The target is a cupin domain-containing protein from Flavobacteriaceae.

Target sequence: MKQLLRFALCTALVLAVFGCKESAPATPADQSTPEAPETPKVASLEIDPLTDPLVVGKDYIQMFSDTLGVQMYLMTMKPGDSVGLHVHPDHTVYVLEGGKLMLYLDGTETMEMELPTGAGFVSGPLTDAATNIGDTEIQLIISEIYRPRE

Starting binder sequence: SSEIKELAKSFEKLLKEAAKNGVDEKLIKEHEKEAEKFLRKAEGSSPEVQEKIKNIITLVYSFLESALRLAESQ

Folding the sequences together gives this model.
Amino acid sequence: MKQLLRFALCTALVLAVFGCKESAPATPADQSTPEAPETPKVASLEIDPLTDPLVVGKDYIQMFSDTLGVQMYLMTMKPGDSVGLHVHPDHTVYVLEGGKLMLYLDGTETMEMELPTGAGFVSGPLTDAATNIGDTEIQLIISEIYRPRE
Amino acid sequence: SSEIKELAKSFEKLLKEAAKNGVDEKLIKEHEKEAEKFLRKAEGSSPEVQEKIKNIITLVYSFLESALRLAESQ
């Protein structure tokens, strides 16, 4: 197995749900002046609508769930469909129906990907646009993970 | 940026080979070598460019590993 992708951050299950009974972690938080919280409370779901995948890609998206700081949806792209520039947080993709996708990294740098049905992958934040440049409909199950890593 | 352009071009070659010939451990090792090369070249770039390179490397690696697992399960 390749170790360059094994990162504990993805396993840190922190639900910053306000829950009032959220007790302090068992970390040595008793050591001194409070360290500034690494994450703002609840504000972790503030998403810029100009680059929000759910806004930019709204014509192609069917929402499944939006909870626990994660938005999970189906994206369907017919041949020639294009999603404008948007910003992903950490995100997952499962290829329900594959095809040929052109990614526009930073809006201009292209990378063609042939997506096999049944593939799945996880990526850190990415700014891209995408076009279905193939002859088949593409269907992707995507999770946008706005919950902070630890 | 020219670093992202070079990376995208290099990885597109790997992705096209994957589509044409499938993914095996050799192709994943090739990706690892390319990734190390680009990370070293990026040491002089801005932190923003370095982070983008790392995220693109992770994306492609994750994709290749998934394709390998699919091939092994068939």
């Amino acid at each position: 197995m390749k170790q360059l992708l094994r990162f504990a951050l993805c396993t840190a299950l922190v639900l910053a749900v306000f829950g009032c009974k959220e007790s302090a972690p068992a970390t040595p938080a008793d050591q001194s002046t409070p360290e500034a919280p690494e994450t703002p409370k609840v504000a972790s779901l503030e998403i810029d609508p100009l680059t929000d995948p759910l806004v930019v890609g709204k014509d192609y998206i069917q929402m499944f769930s939006d909870t626990l700081g994660v938005q999970m949806y189906l994206m369907t792209m017919k041949p020639g469909d294009s999603v404008g520039l948007h910003v992903h947080p950490d995100h997952t993709v499962y290829v329900l129906e594959g095809g040929k996708l052109m990614l526009y990294l930073d809006g201009t740098e292209t990378m063609e990907m042939e997506l096999p049905t049944g593939a799945g992958f996880v990526s850190g934040p990415l700014t891209d646009a995408a076009t279905n440049i193939g002859d088949t409909e593409i269907q992707l199950i995507i999770s946008e993970i706005y919950r902070p890593r630890e | 940026s020219s670093e992202i352009k070079e990376l995208a071009k290099s990885f597109e070659k790997l992705l096209k080979e994957a589509a044409k010939n499938g993914v095996d451990e050799k192709l994943i090792k090739e990706h690892e070598k390319e990734a190390e090369k680009f990370l070293r070249k990026a040491e002089g770039s801005s932190p923003e460019v370095q982070e983008k390179i790392k995220n693109i490397i992770t994306l492609v690696y994750s994709f290749l590993e998934s394709a390998l697992r699919l091939a092994e399960s068939q």

All structures here are computed, so every effect on binding is a prediction rather than a measurement.

The first variant makes the replacements N55Q and S62L in helix 3 of the binder, and predicted affinity falls steeply. In the starting design, binder N55 and S62 hydrogen-bond to the target backbone at P125 and V122, respectively. The longer Q55 only grazes target P125, while L62 has no hydroxyl to offer and rests against target S123. Losing these bonds probably explains the drop, and the starting design remains the parent sequence.

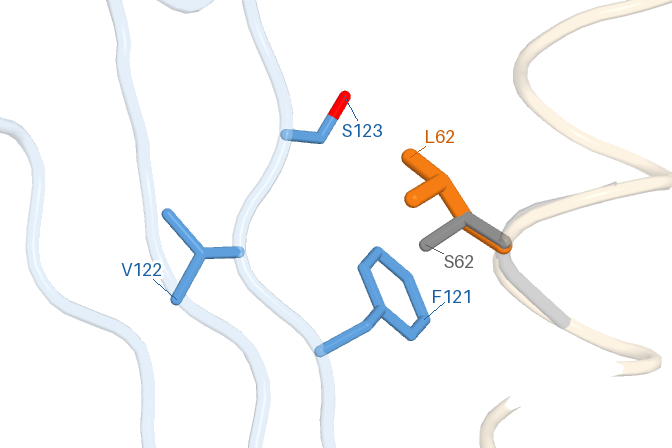
S62L near target F121, V122 and S123, with the old binder overlaid on the new pose, the old side chain gray, the new one orange and target residues blue. Dashes in these pictures mark polar contacts in a single prediction; the text follows the consensus of the predictions, so the two can differ.

Combining L15F in helix 1 with Y61F and F63Y in helix 3 gives a far poorer predicted binder. F15 keeps leucine's partners, target M111 and M113, but F61 loses touch with target L5. Y63 gains a hydrogen bond to the target's E114 backbone while giving up target L115, and binder I4 and E12 lose contacts too. A hydroxyl may sit badly in this largely nonpolar patch, though its effect is not isolated.

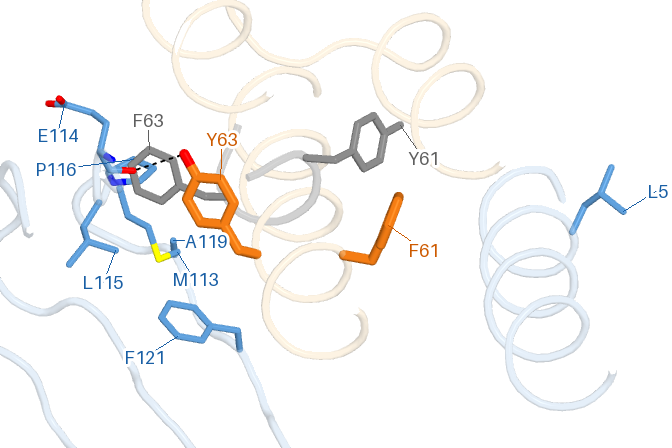
F63Y and Y61F, shown with target L5, M113, E114, L115, P116 and F121.

The pair I4T and E65V is predicted to diminish binding greatly. In helix 1, binder I4 lies against target E109, whereas the smaller T4 only brushes target D106. Position 65 in helix 3 has no stable target contact as either residue, and binder L59 picks up target L126. Such modest contact changes do not explain so large a loss.

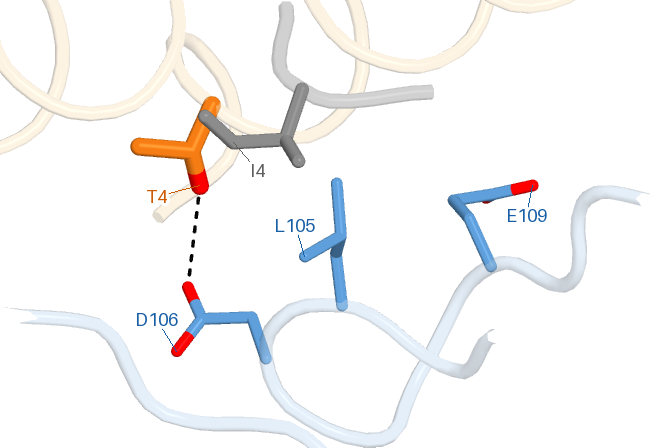
I4T beside target L105, D106 and E109.

With L15W and E65L, the predicted effect is strongly negative. Binder W15 keeps target M113 and hydrogen-bonds to the backbone of target E114, but leaves target M111. The pose shifts, and binder I4 and S66 no longer nestle against target E109 and G120. Since L65 stays clear of the target, the bulky indole is the likelier cause.

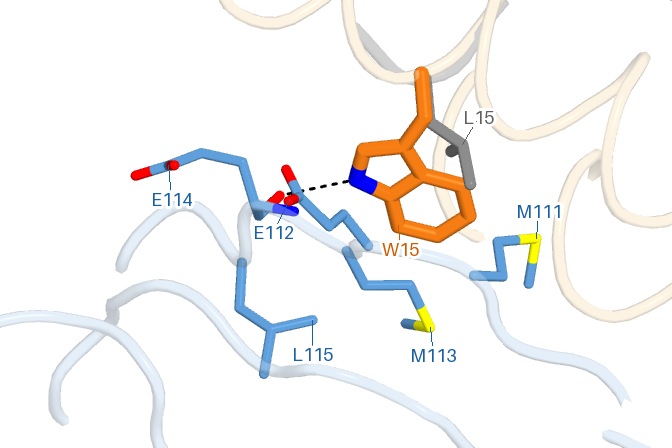
L15W along the target stretch from M111 to L115.

A variant carrying I56Y and S62R, both in helix 3, is expected to hurt binding badly. Y56 retains isoleucine's contact with target L105, adds target L126 and hydrogen-bonds to the target backbone at D106 and T127. R62, however, loses the bond to target V122 and only skims target F121. The binder shifts, and its E12 and A19 lose their hold on target E112 and E114. New bonds at one site apparently cannot make up for a disturbed fit elsewhere.

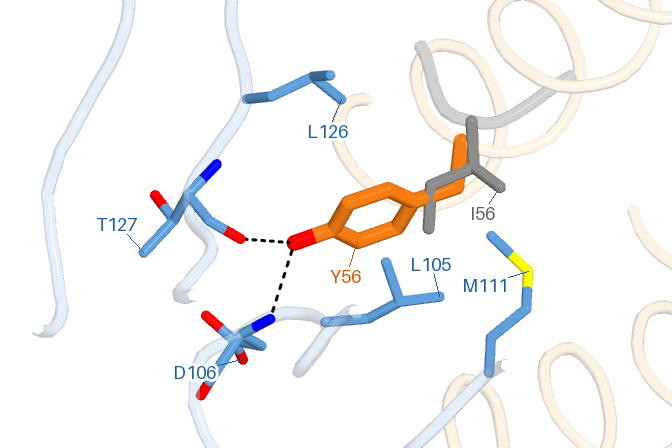
I56Y with target L105, D106, M111, L126 and T127.

Predicted affinity falls sharply with F63T and S66Y. In the parent sequence, F63 spreads its ring across target M113, L115, P116 and F121, while S66 sits against target A119 and G120 and bonds to the latter's backbone. The variant cannot be placed reliably, so its contacts are unknown. Removing a broad hydrophobic contact and crowding a close backbone approach are both plausible causes.

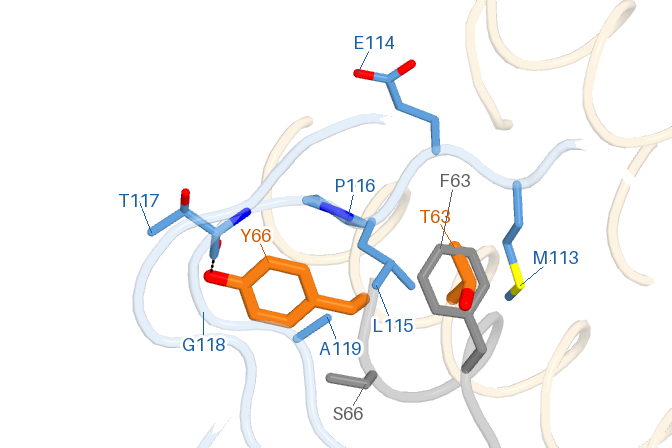
F63T and S66Y beside the target segment from M113 to A119.

Next come A8F in helix 1 and N55Y in helix 3, which make a much poorer predicted binder. Binder A8 lies just within reach of target L105, T110 and M111, and binder N55 bonds to the backbone of target P125. No dependable arrangement emerges with the aromatic replacements. The rings may be too large for these sites, and tyrosine is unlikely to reproduce asparagine's short polar reach.

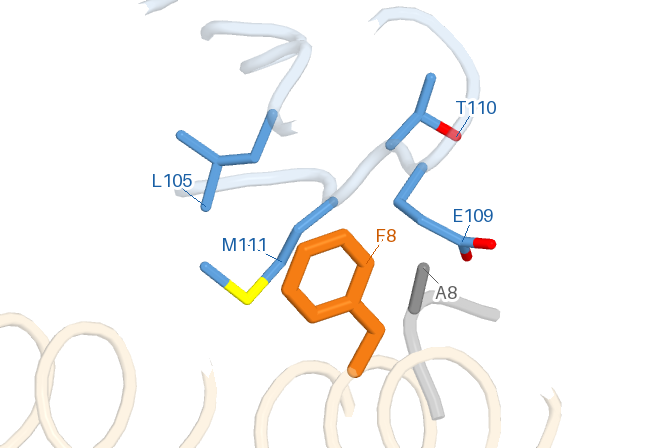
A8F near target L105, E109, T110 and M111.

Together, K5Y and L59H are predicted to diminish binding severely. The parent sequence sets K5 of helix 1 against target E109, and L59 of helix 3 against target F121 and S123. The new pose is again too uncertain to interpret. On chemical grounds, tyrosine removes a positive charge beside an acid, and histidine brings a polar ring to a mostly nonpolar surface.

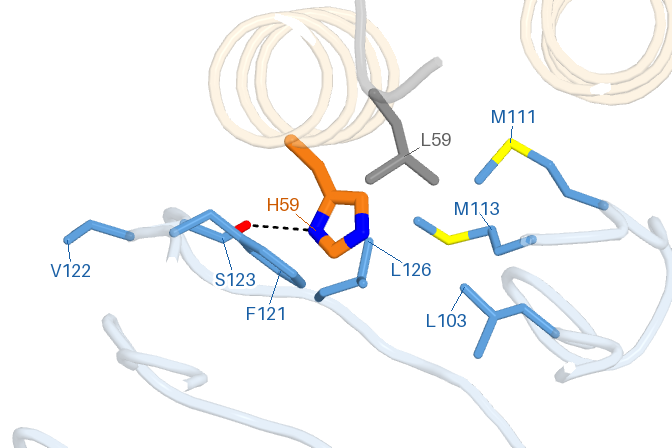
L59H among target L103, M111, M113, F121, S123 and L126.

For N55W with Y61E, the predicted effect is heavily negative. W55 still touches target P125 but loses the backbone hydrogen bond and the contact with target G124, while E61 gives up target L5. Binder L15 and L59 also part from target M113 and S123. As with glutamine at position 55, lying near the target proline seems a poor substitute for bonding to its backbone.

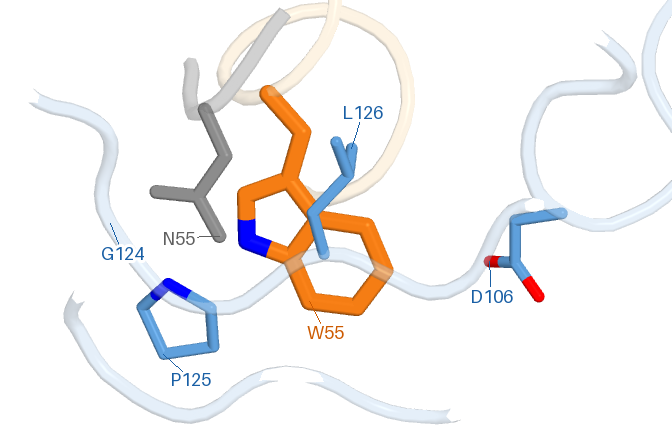
N55W with target D106, G124, P125 and L126.

The helix 1 replacements K5R and F11L are predicted to boost binding. R5 keeps lysine's contact with target E109 and adds a salt bridge, a pairing well suited to its guanidinium group. L11 settles against target M111, which F11 only grazes, and binder L59 gains target M113. Either replacement could be responsible, and both enter the parent sequence.

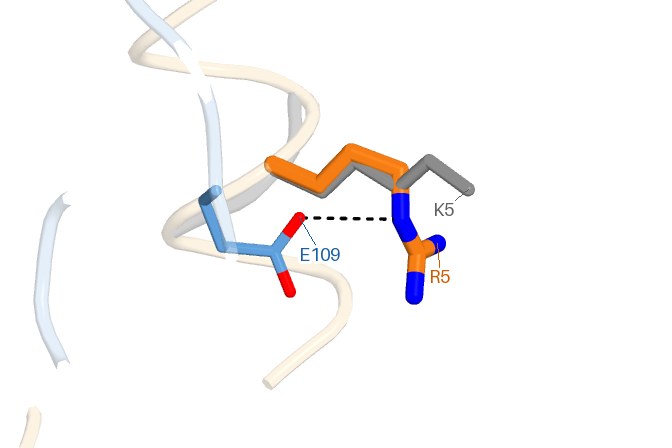
K5R and target E109.

On this new parent sequence, S1G and L15F make predicted affinity fall a long way. At the binder's N-terminus, G1 loses just a faint contact with target E109. F15 still meets target M111 and M113, but binder E12 loses its hydrogen bond to the backbone of target E112, and binder K16 loses its salt bridge to that same residue. Every aromatic tried at position 15 has accompanied a large drop, suggesting that a ring there unsettles helix 1.

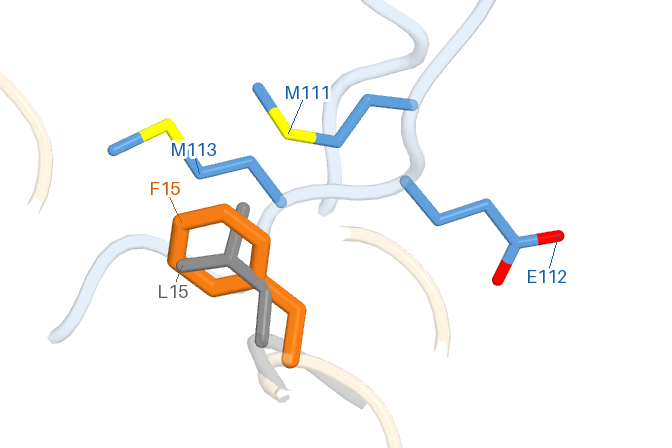
L15F beside target M111, E112 and M113, with the old binder overlaid on the new pose.

The variant with A8V and E12S is a better predicted binder. V8 makes a firm contact with target E109, where alanine has only glancing ones nearby. S12 removes a negative charge close to target E112 and bonds to the target backbone at T110 instead of E112. Binder N55 gains target L126, although binder I4, L11 and K16 lose contacts. Less repulsion and a snugger fit may both contribute, and the pair is carried forward.

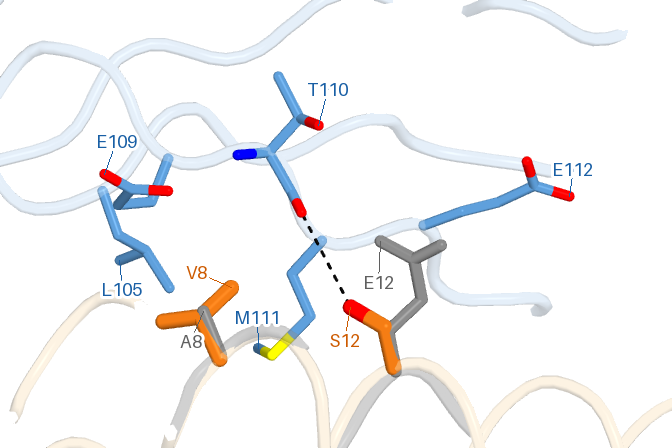
E12S and A8V with target L105 and E109 through E112, the old binder superimposed on the new pose.

Introducing A19Y, N55F and Y61W is expected to hurt greatly. In the parent sequence, A19 of helix 1 touches target E114, N55 forms hydrogen bonds with target S123 and P125, and Y61 only brushes target L5. The variant yields no trustworthy pose. Loss of the asparagine amide fits the earlier results at position 55, though added bulk at the other sites may also matter.

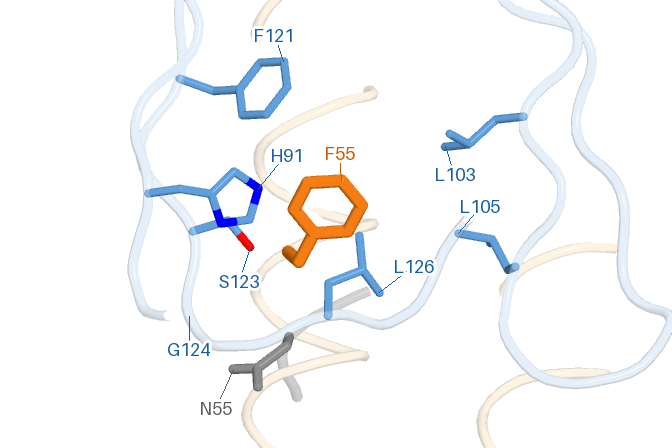
N55F with target L103, L105, F121, S123, G124 and L126.

K29M with K52N has a negative predicted effect. Binder position 29, in helix 2, makes no lasting target contact before or after. K52 in helix 3 forms a salt bridge with target D106, which the shorter, neutral N52 cannot supply. That loss is the likely cause, even though binder N55 gains contact with target P125.

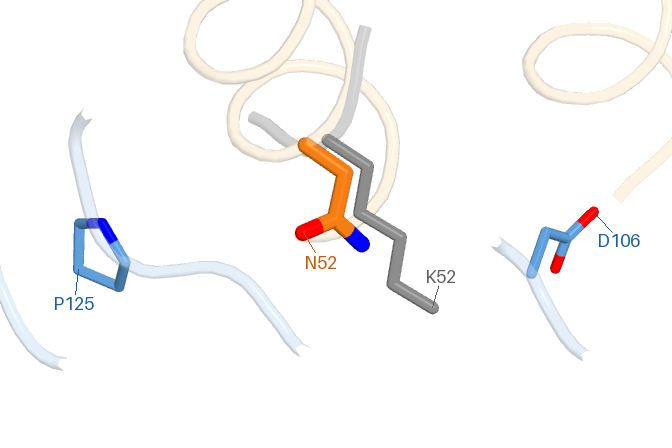
K52N near target D106 and P125.

Predicted affinity rises with L59M, S62T and E65L, all in helix 3. The flexible M59 keeps target F121, S123 and L126 and exchanges target M113 for L103. T62 retains a hydroxyl, preserving the bond to the target's V122 backbone along with the contact to target F121. Binder V8 gains target M111, while L65 remains out of contact. A better fit around positions 59 and 62 is plausible but not isolated, and all three replacements join the parent sequence.

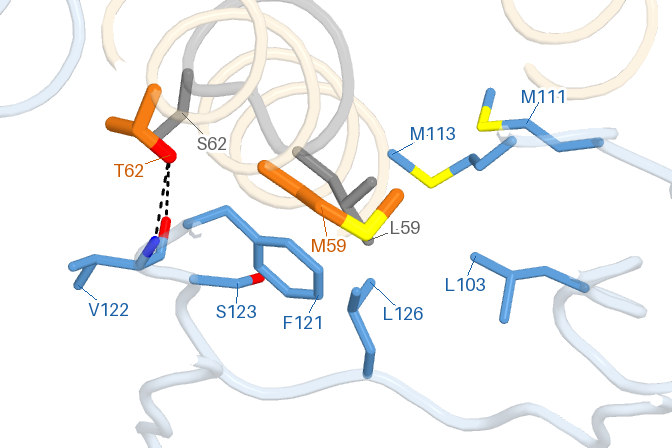
L59M and S62T with target L103, M113, F121, V122, S123 and L126.

The variant combining K54V and M59F is a poorer predicted binder. Position 54 in helix 3 has no steady partner on the target either way. F59 keeps all of methionine's partners and adds target M111 and M113. However, binder N55 loses its backbone hydrogen bond to target S123 and its contact with target L126, and binder F63 loses target F121. The rigid ring appears to gain its contacts at its neighbors' expense.

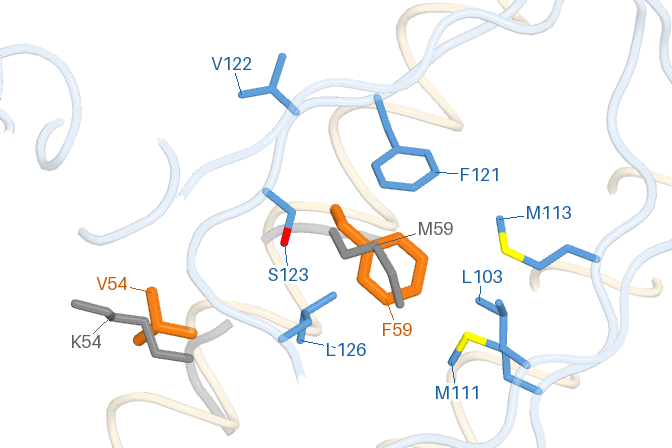
M59F and K54V, shown with target L103, M111, M113, F121, S123 and L126.

V8E and T62H together are predicted to diminish binding by a wide margin. E8 loses valine's contacts with target E109 and M111, perhaps repelled by the target glutamate. H62 stays against target F121 but lacks the bond to target V122, and the binder adopts a different pose. Neither replacement is kept.

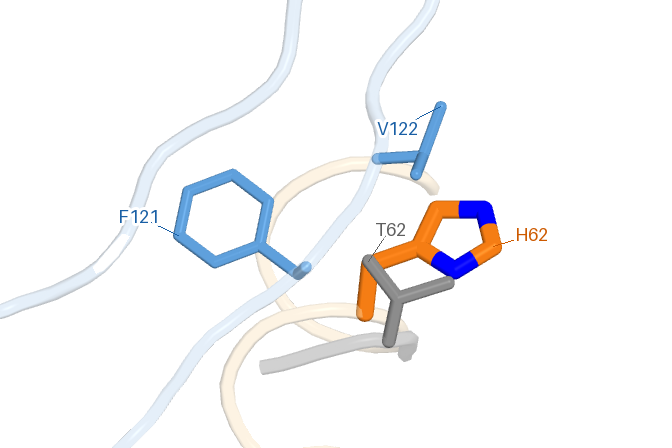
T62H beside target F121 and V122.

The best design overall carries K5R, A8V, F11L, E12S, L59M, S62T and E65L. It is a far better predicted binder than the start, and its interface is modeled with confidence.

Final binder sequence: SSEIRELVKSLSKLLKEAAKNGVDEKLIKEHEKEAEKFLRKAEGSSPEVQEKIKNIITMVYTFLLSALRLAESQ

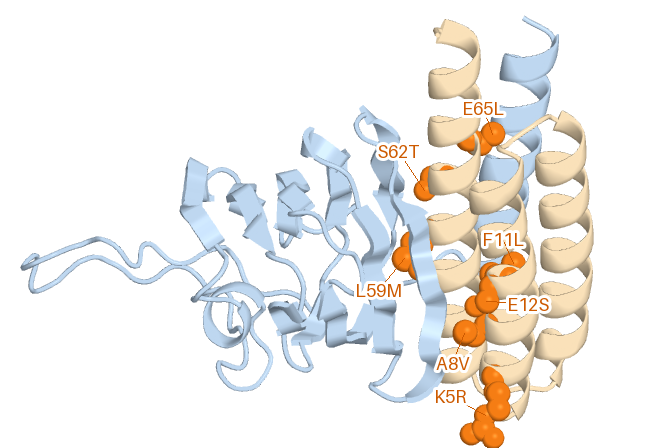
The whole final complex, with the target pale blue, the binder pale orange and side chains that differ from the start as orange spheres.

The predictions favor a binder that covers the target's nonpolar strand surface with closely fitted side chains from helices 1 and 3. In helix 1, that means valine at 8 and leucine at 15, which together cover target M111 and M113. In helix 3, it means I56 on target L105, V60 on target M111, a flexible methionine at 59 reaching target L103 and F121, and phenylalanine at 63 across target M113, L115, P116 and F121.

Alongside this patch, the predictions favor short polar side chains that bond to the target backbone: asparagine at binder position 55, threonine or serine at 62, and serine at 66, meeting target P125, V122 and G120, respectively. The target's acids suit arginine at binder position 5, facing target E109, and lysine at 52, facing target D106. Neutral serine at binder position 12 avoids a like charge near target E112, although it is not among the final design's main contacts.

The changes to avoid are aromatic rings at binder positions 8, 15 and 59, larger side chains at 55, 62 and 66, and acidic residues facing the target's acids. Because the replacements come in groups, these preferences remain inferences. Across the variants, extra contacts at one position tend not to improve predicted binding when they come at the cost of existing backbone hydrogen bonds.